Editing a nanobody against a Rhizobiaceae YfbU family protein

The target is a YfbU family protein from Rhizobiaceae: MKLSQGEKLILMALAAEKDGKDELDLGFIRSAILSGNTWALTWELSGIPTDDVDPAIAEETADILSMWSYIEHSVRQLPAEQKEKIQKDAYPFKLEFSGFDGNNDAHYGVASFMIKDMGRFEEFRDRPLNSHTQSSLPSYRRMLPIYKEEMHNKGFSSSSSLTADSILKIVMPE

The starting nanobody, numbered sequentially rather than by an antibody scheme: QVQLVETGGGLVQPGGSLRLSCTASGFLPFVSMMTWYRQAPGKQRELVAVIFPKDGITNYTDSVRGRFTISRDNTKNMVYLQMNSLKPEDTAVYYCNVDNAGSWGQGTQVTVSS

Predicted structure:
Amino acid sequence: MKLSQGEKLILMALAAEKDGKDELDLGFIRSAILSGNTWALTWELSGIPTDDVDPAIAEETADILSMWSYIEHSVRQLPAEQKEKIQKDAYPFKLEFSGFDGNNDAHYGVASFMIKDMGRFEEFRDRPLNSHTQSSLPSYRRMLPIYKEEMHNKGFSSSSSLTADSILKIVMPE
Amino acid sequence: QVQLVETGGGLVQPGGSLRLSCTASGFLPFVSMMTWYRQAPGKQRELVAVIFPKDGITNYTDSVRGRFTISRDNTKNMVYLQMNSLKPEDTAVYYCNVDNAGSWGQGTQVTVSS
């Protein structure tokens, strides 16, 4: 859904009235409109953003979280000896979701909203979502098409989980 | 928060069939993955089937592969579990979920009695 800045302002004013919070200066807004100085609303009401997150980023974030949810499930289903082997073979690459860069990845804020506000991907709620130091997003983008191919090839196999070989193909750069 | 409603459970003889349905309260235009779980008395909830609607990829736990089919209807807000050749070990409360949401429906009881 796309909302204009004016539509966002109206919805915020309605929400504030319902909550009983007087967070908007309605006198200033009225004066700006009546005088034809609507440009001032952009200058003085900095809490109303002009850009929204691209819906494609939200879709990509959900796909990344789904991929990691299934990879982690698959690792847990491996026999203990295979689990130990895959940890060694994957080193130094992780078999766990490592989060997003909260400073540079829009996906961080999107994932936080999906988990905390929308209640999706609950297995990540109590885990670090902010990597702080290094973006893993390029790695996730490399992994997604490989993951989808492995899921397609294994969708009719003997297990509800990825094999150790499939997990390595997904997580290892090559 | 989405609320999920599971229906279609019941009592059935071994070898019989049931079709479970999952509906969401409200409209869910995008979902990355949908799942069916089951929980037998005294057991942990276990994954039964998964579908990734965007890619049409499905997968199943070994004990139900070839007997159960997960699918989504054309509206993409409903998920089904077709359960064929039912066995007593399939007796459980069945739950659906979307994107591993933290909220669960009441589930639907499936009882396979000899």
């Amino acid at each position: 859904m796309k909302l204009s800045q004016g539509e966002k302002l109206i919805l915020m004013a309605l929400a504030a009235e319902k909550d009983g919070k007087d967070e908007l200066d309605l006198g200033f807004i009225r004066s700006a409109i009546l005088s034809g100085n609507t440009w001032a609303l952009t200058w003085e009401l900095s809490g109303i953003p002009t850009d929204d997150v691209d819906p494609a980023i939200a879709e990509e974030t959900a796909d990344i979280l789904s991929m990691w949810s299934y990879i982690e499930h698959s690792v847990r289903q491996l026999p203990a000896e295979q689990k130990e082997k895959i940890q060694k073979d994957a080193y130094p690459f992780k078999l766990e979701f490592s989060g997003f860069d909260g400073n540079n990845d829009a996906h961080y804020g999107v994932a936080s909203f999906m988990i905390k506000d929308m209640g999706r991907f609950e297995e990540f709620r109590d885990r670090p979502l902010n990597s702080h130091t290094q973006s893993s997003l390029p790695s996730y983008r490399r992994m997604l098409p490989i993951y989808k191919e492995e899921m397609h090839n294994k969708g009719f196999s003997s297990s509800s989980s990825l094999t150790a070989d499939s997990i390595l193909k997904i997580v290892m750069p090559e | 928060q989405v609320q999920l409603v599971e229906t279609g459970g019941g009592l059935v003889q071994p070898g019989g069939s049931l079709r479970l349905s999952c509906t969401a309260s409200g409209f869910l235009p995008f979902v990355s993955m949908m799942t069916w779980y089951r929980q037998a008395p005294g057991k942990q909830r276990e994954l039964v089937a998964v579908i990734f609607p965007k890619d049409g990829i499905t997968n199943y736990t070994d004990s139900v592969r070839g007997r159960f089919t997960i699918s989504r209807d054309n509206t993409k807000n409903m998920v089904y579990l077709q359960m064929n050749s039912l066995k007593p070990e399939d007796t459980a409360v069945y739950y659906c979920n979307v994107d591993n949401a933290g909220s669960w429906g009441q589930g639907t009881q499936v009882t396979v009695s000899s």

The structures and binding outcomes here are all predictions, with no measurements behind them.

The first candidate combines P29->G in CDR1, N59->G in CDR2 and G102->H in CDR3, and is predicted to stick more tightly than the starting design. H102 keeps the backbone hydrogen bond to target G119 and adds packing and a hydrogen bond with target E122. G59 gives up the asparagine's hydrogen bond to target Y70, and neighbouring binder Y60 loses its backbone bond to target S160. Position 29 has no steady contact either way. The histidine is a plausible contributor, but its effect is not isolated. All three edits carry forward.

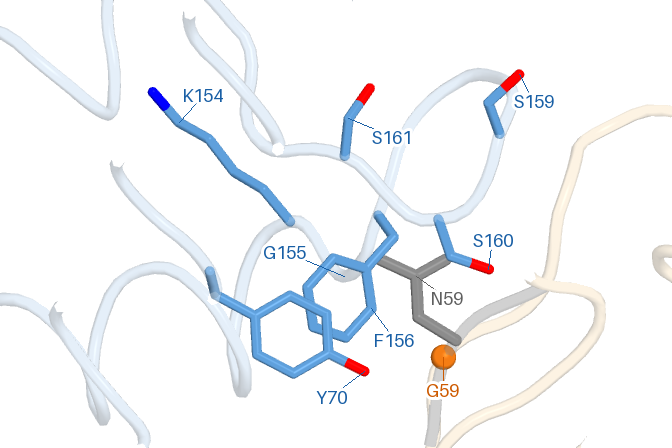
N59->G near target Y70, F156 and S160, with the old side chain gray, the new one orange and target residues blue. Dashes in these pictures mark polar contacts in a single prediction; only those that persist from model to model count as bonds in the text.

If F27->W is engineered into CDR1, the target is expected to find the binder an essentially unchanged partner. F27 rests against target R120, while tryptophan makes no lasting contact, suggesting this packing contributes little. F27 stays.

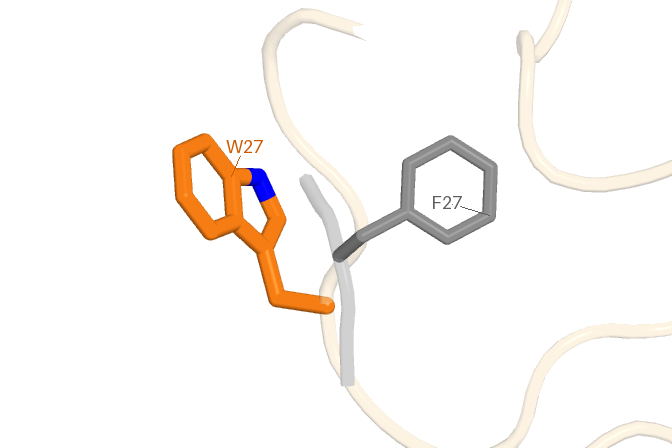
F27->W, with the old binder laid onto the new pose and no target residue close enough to draw.

With F27->L, the predicted interface is about as good as that of the best design so far. The smaller leucine also lets go of target R120, another sign that the contact is dispensable. The edit is not kept.

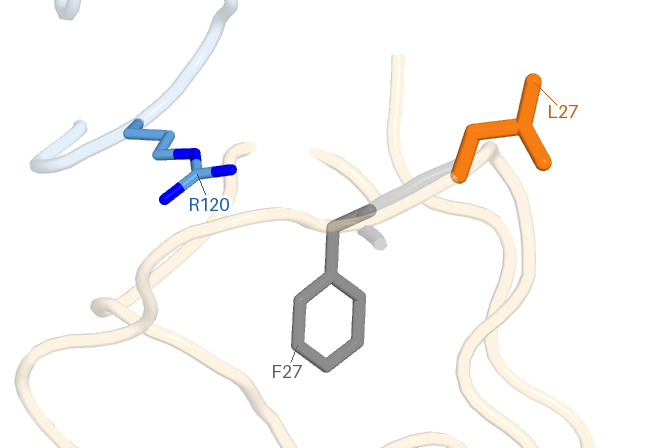
F27->L beside target R120.

It seems from the prediction that the V50->I variant, edited in CDR2, binds about as strongly as the best design so far. Valine packs against target F156, whereas the slightly larger isoleucine only grazes target Y70. The extra carbon brings no evident benefit, so V50 stays.

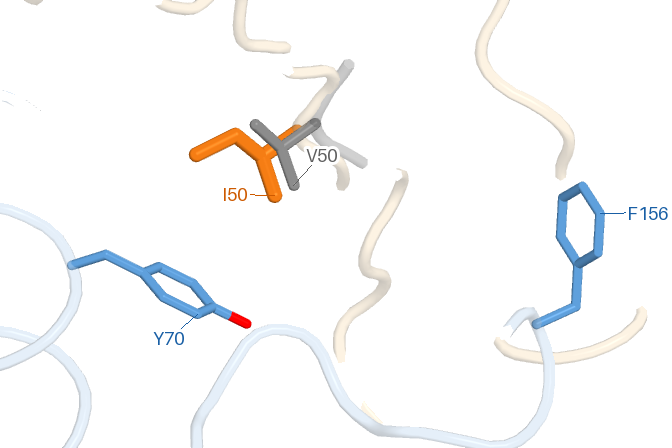
V50->I with target Y70 and F156.

Put simply, D55->N and G59->V in CDR2, with D99->E in CDR3, make the modelled binder stick less tightly. Neutral N55 loses the aspartate's salt bridge to target K148. V59 packs against target S160, which glycine only brushed, and E99 preserves the contacts with target R120 and F121, although binder F30 loses its backbone bond to that arginine. The missing salt bridge is a reasonable suspect, but the edits cannot be separated. None is kept.

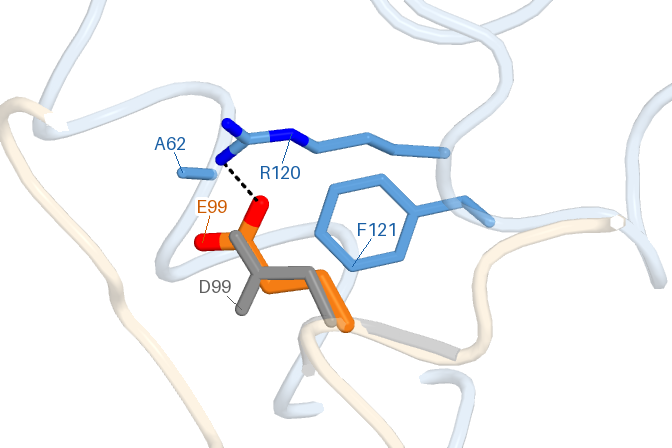
D99->E with target A62, R120 and F121.

If F52->V, K54->R and I57->H go into CDR2 together, the target is predicted to find a looser partner. F52 lies against target Y70 and M151, while valine hardly reaches the methionine. R54 adds a salt bridge to target E59 alongside the one to D63, and H57 adds target H152 to its contact with M151. Losing the aromatic surface may outweigh those gains. The set is dropped.

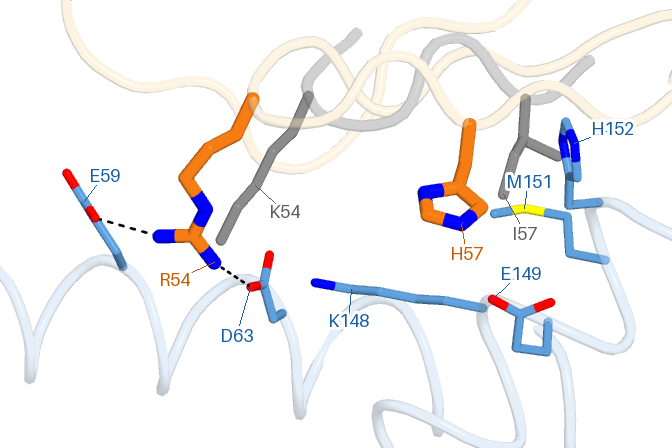
I57->H and K54->R among target E59, D63, K148, M151 and H152.

For F27->L with D55->K, the computed interface is likely worse than that of the best design so far. L27 only skims target R120, and K55 replaces a salt bridge to target K148 with two positive charges side by side. Since F27->L alone made no clear difference, the charge reversal is the probable cause. Neither edit stays.

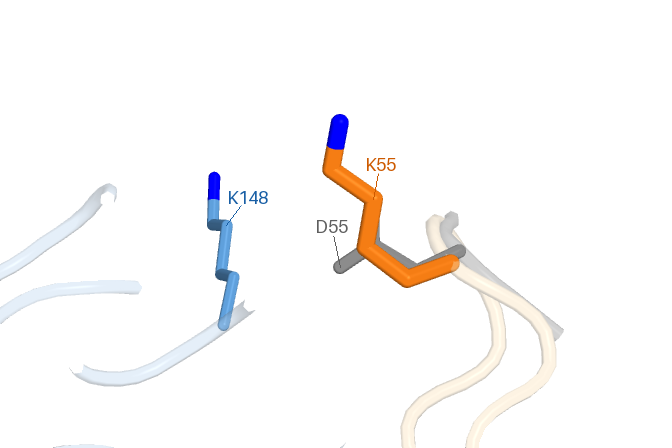
D55->K beside target K148.

The V31->W variant, edited in CDR1, appears in the prediction to bind far less strongly than the best design so far. Both side chains merely brush target R120, though binder N100 loses a backbone hydrogen bond to target F121. The bulky ring might disturb the loops, but the contacts do not explain so large a drop. V31 stays.

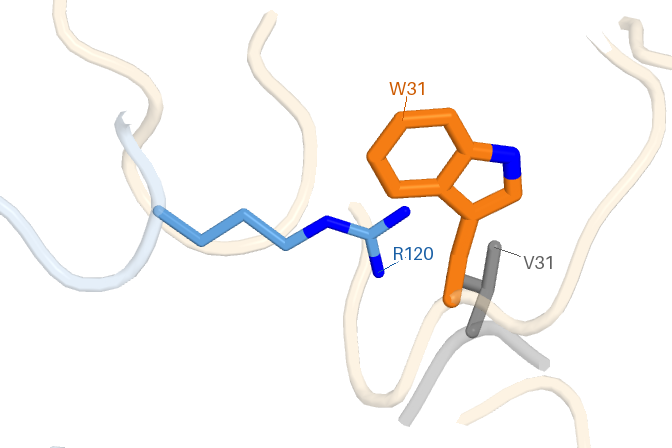
V31->W beside target R120.

Together, F30->G in CDR1 and A101->G in CDR3 make the binder stick more tightly in the prediction. Position 30 gives up packing against target E59 and A62 but keeps its backbone bond to target R120, and position 101 loses only glancing contacts. The pose shifts: binder G29 gains a backbone bond to target R120, framework L47 meets target F156, and binder S32 settles against target D63 while losing its bond to target S66. The glycines may let the nanobody seat itself better, though neither can be credited alone. Both carry forward.

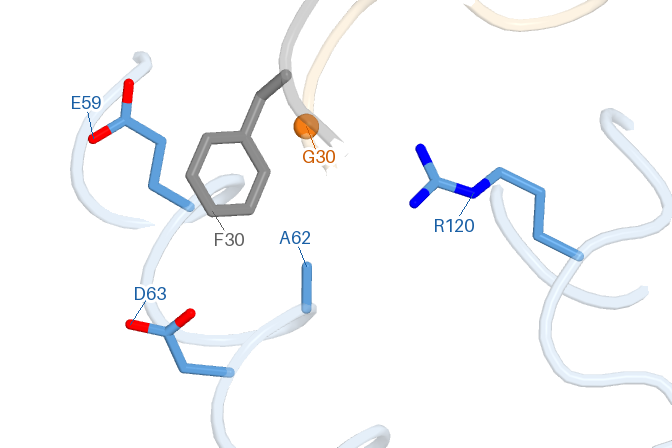
F30->G with target E59, A62, D63 and R120.

Build in G30->W and S32->H in CDR1 and N100->M in CDR3, and the target is expected to find a far looser partner. Beforehand, these positions hydrogen-bond to target R120, D63 and S66's neighbour along the helix, S69, respectively. The variant cannot be placed reliably, so its contacts are unknown. Crowding in CDR1 and the loss of polar bonds are both possible, and the edits are discarded.

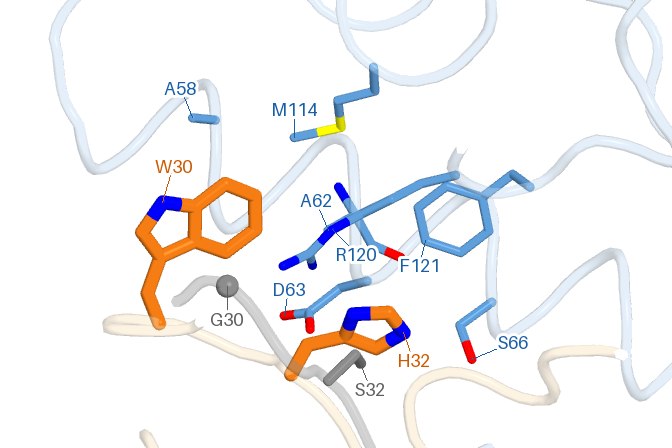
S32->H and G30->W near target A62, D63, S66 and R120.

With S32->E alone, the predicted interface is far worse than that of the best design so far. Serine sits against target D63 and hydrogen-bonds to it, while the glutamate variant has no trustworthy pose. A longer, negative side chain would plausibly both crowd and repel that aspartate. S32 stays.

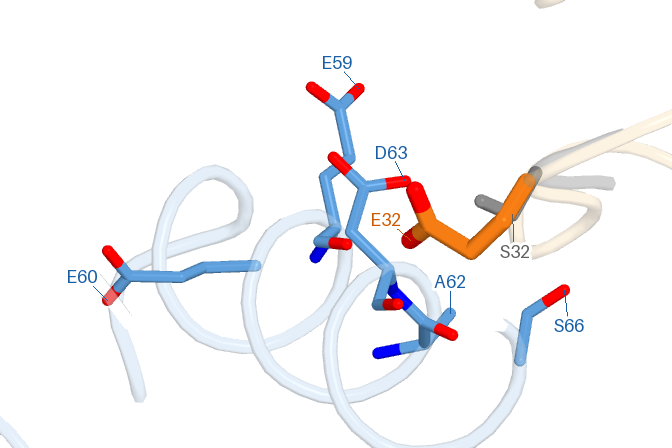
S32->E laid onto the earlier design's pose, near target E59, E60, A62, D63 and S66.

It seems that the D99->Y variant binds less strongly in the model than the best design so far. D99 forms a salt bridge with target R120, hydrogen-bonds to target S66 and packs against target F121. Tyrosine holds none of these, and binder G30 loses its bond to the arginine too. A compact acid apparently suits this spot better than a neutral ring, and D99 stays.

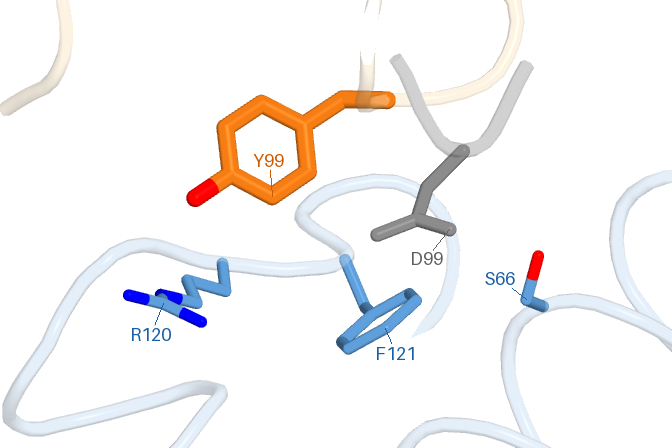
D99->Y with target S66, R120 and F121.

Put simply, V31->Y, V50->T and D55->E are predicted to make the binder stick far less tightly. Before the edits, V31 grazes target R120, V50 packs against target M151 and D55 pairs with target K148. Afterwards no dependable pose emerges. The ring at 31 recalls the tryptophan result, but a more polar residue at 50 or a longer acid at 55 could also matter. All three are dropped.

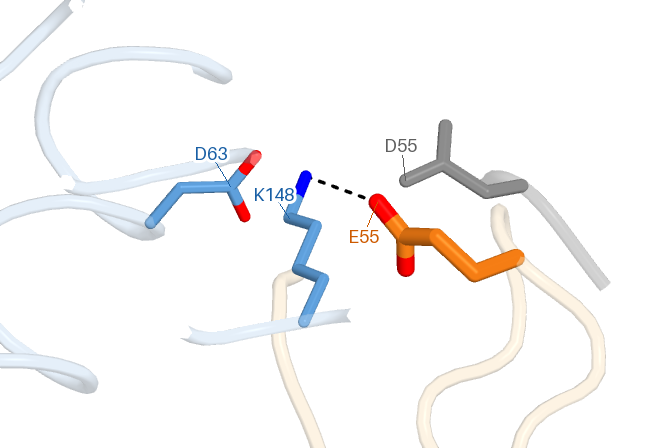
D55->E with target D63 and K148.

If K54->R is introduced by itself, the target is predicted to find a tighter partner. Lysine forms a salt bridge with target E59. Arginine instead lies along that residue, hydrogen-bonds to its backbone and forms a salt bridge with target D63. Its broad guanidinium group probably helps it engage neighbouring turns of this acidic helix. This also suggests that F52->V or I57->H was behind the earlier combined loss, although the pose has since shifted. R54 carries forward.

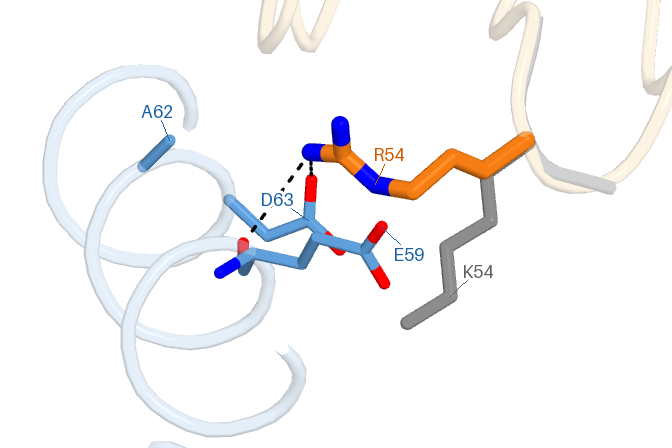
K54->R with target E59, A62 and D63.

For S32->R, the modelled interface is likely worse than that of the best design so far. Arginine replaces serine's hydrogen bond to target D63 with salt bridges to target E59 and D63. However, the pose shifts, and framework L47 loses its hold on target F156 and S160. The charge is complementary, but making room for it may cost more elsewhere. A need for a small residue would fit the histidine and glutamate results as well. S32 is retained.

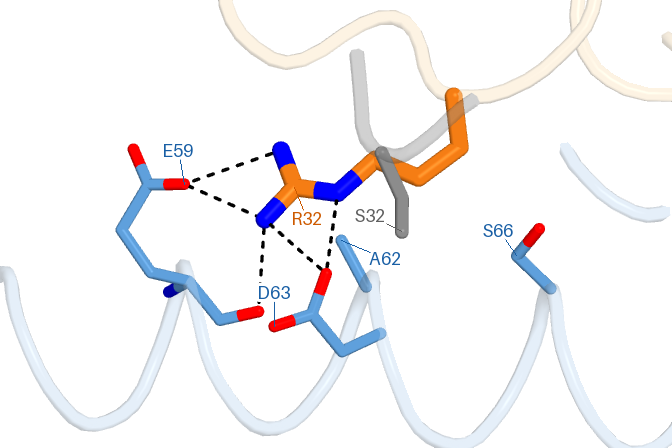
S32->R with target E59, A62, D63 and S66.

The variant with G29->S, G30->A and F52->W seems, by prediction, to bind far less strongly than the best design so far. S29 has no steady contact, and A30 loses the glycine's backbone bond to target R120. W52 covers target Y147, K148 and M151 just as phenylalanine does, but binder V50 parts from target M151 and binder D99 loses its bond to target S66. A less flexible CDR1, an oversized ring or both could be responsible. None is kept.

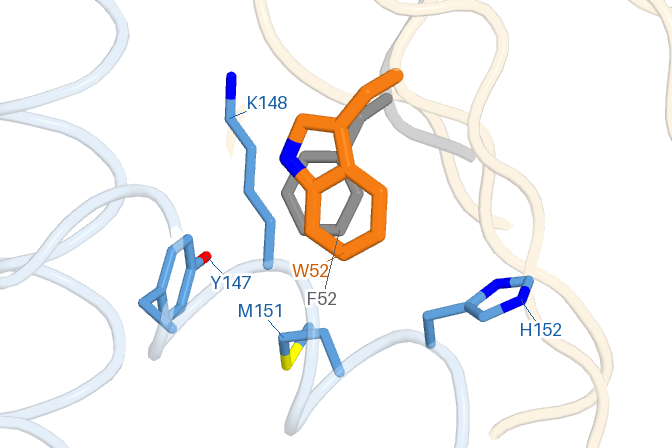
F52->W with target Y147, K148, M151 and H152.

Together, I57->Q and G59->Y in CDR2 make the binder stick far less tightly in the model. Position 57 trades target K148 for M151 while staying against H152. Where glycine made only light contact, Y59 packs against target M151, K154 and G155 and hydrogen-bonds to the methionine's backbone. The pose shifts, and binder L47 again loses its packing with target F156 and its bond to target S160. As with S32->R, local gains may come at the framework's expense. Both edits are dropped.

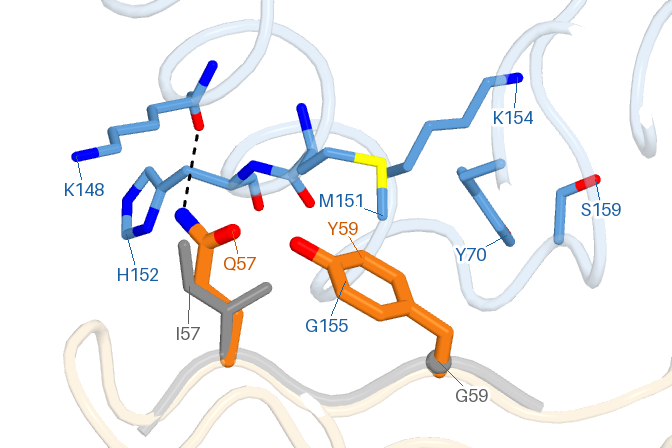
G59->Y and I57->Q near target K148, M151, H152, K154 and G155, with the old binder laid onto the new pose.

The best design overall carries P29->G, F30->G, K54->R, N59->G, A101->G and G102->H. It is predicted to bind far better than the starting nanobody, with moderate confidence in the modelled interface.

Its sequence is: QVQLVETGGGLVQPGGSLRLSCTASGFLGGVSMMTWYRQAPGKQRELVAVIFPRDGITGYTDSVRGRFTISRDNTKNMVYLQMNSLKPEDTAVYYCNVDNGHSWGQGTQVTVSS

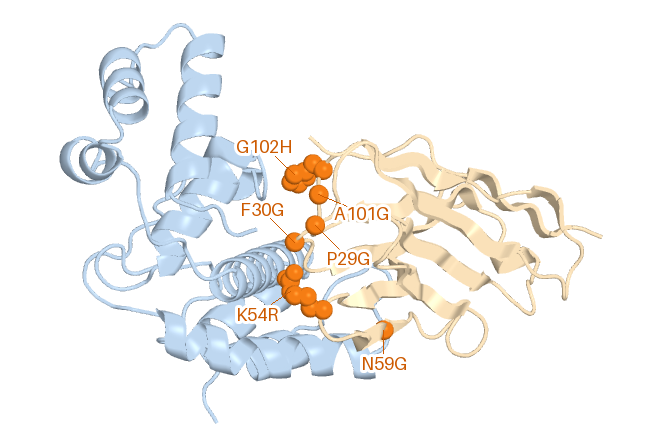
The whole final complex, with the target pale blue, the binder pale orange and side chains that differ from the start as orange spheres.

For this target, the predictions favor charges matched site by site: arginine at binder 54 for target E59 and D63, aspartate at 55 for target K148, and aspartate at 99 for target R120 and S66. They favor a small hydrogen-bonding serine at binder 32, facing target D63. Hydrophobic binder residues carry much of the rest, with F52 against target Y147, K148 and M151, V50 against target M151 and F156, I57 against target K148 and H152, and framework L47 against target F156 and S160. The favored design also has glycines at 29, 30, 59 and 101, though each arrived with other edits.

The predictions argue against bulky side chains at binder 31 and 32, a positive charge at 55 and tyrosine in place of the acid at 99. They also caution against extra local contacts that come with pulling binder L47 off the target.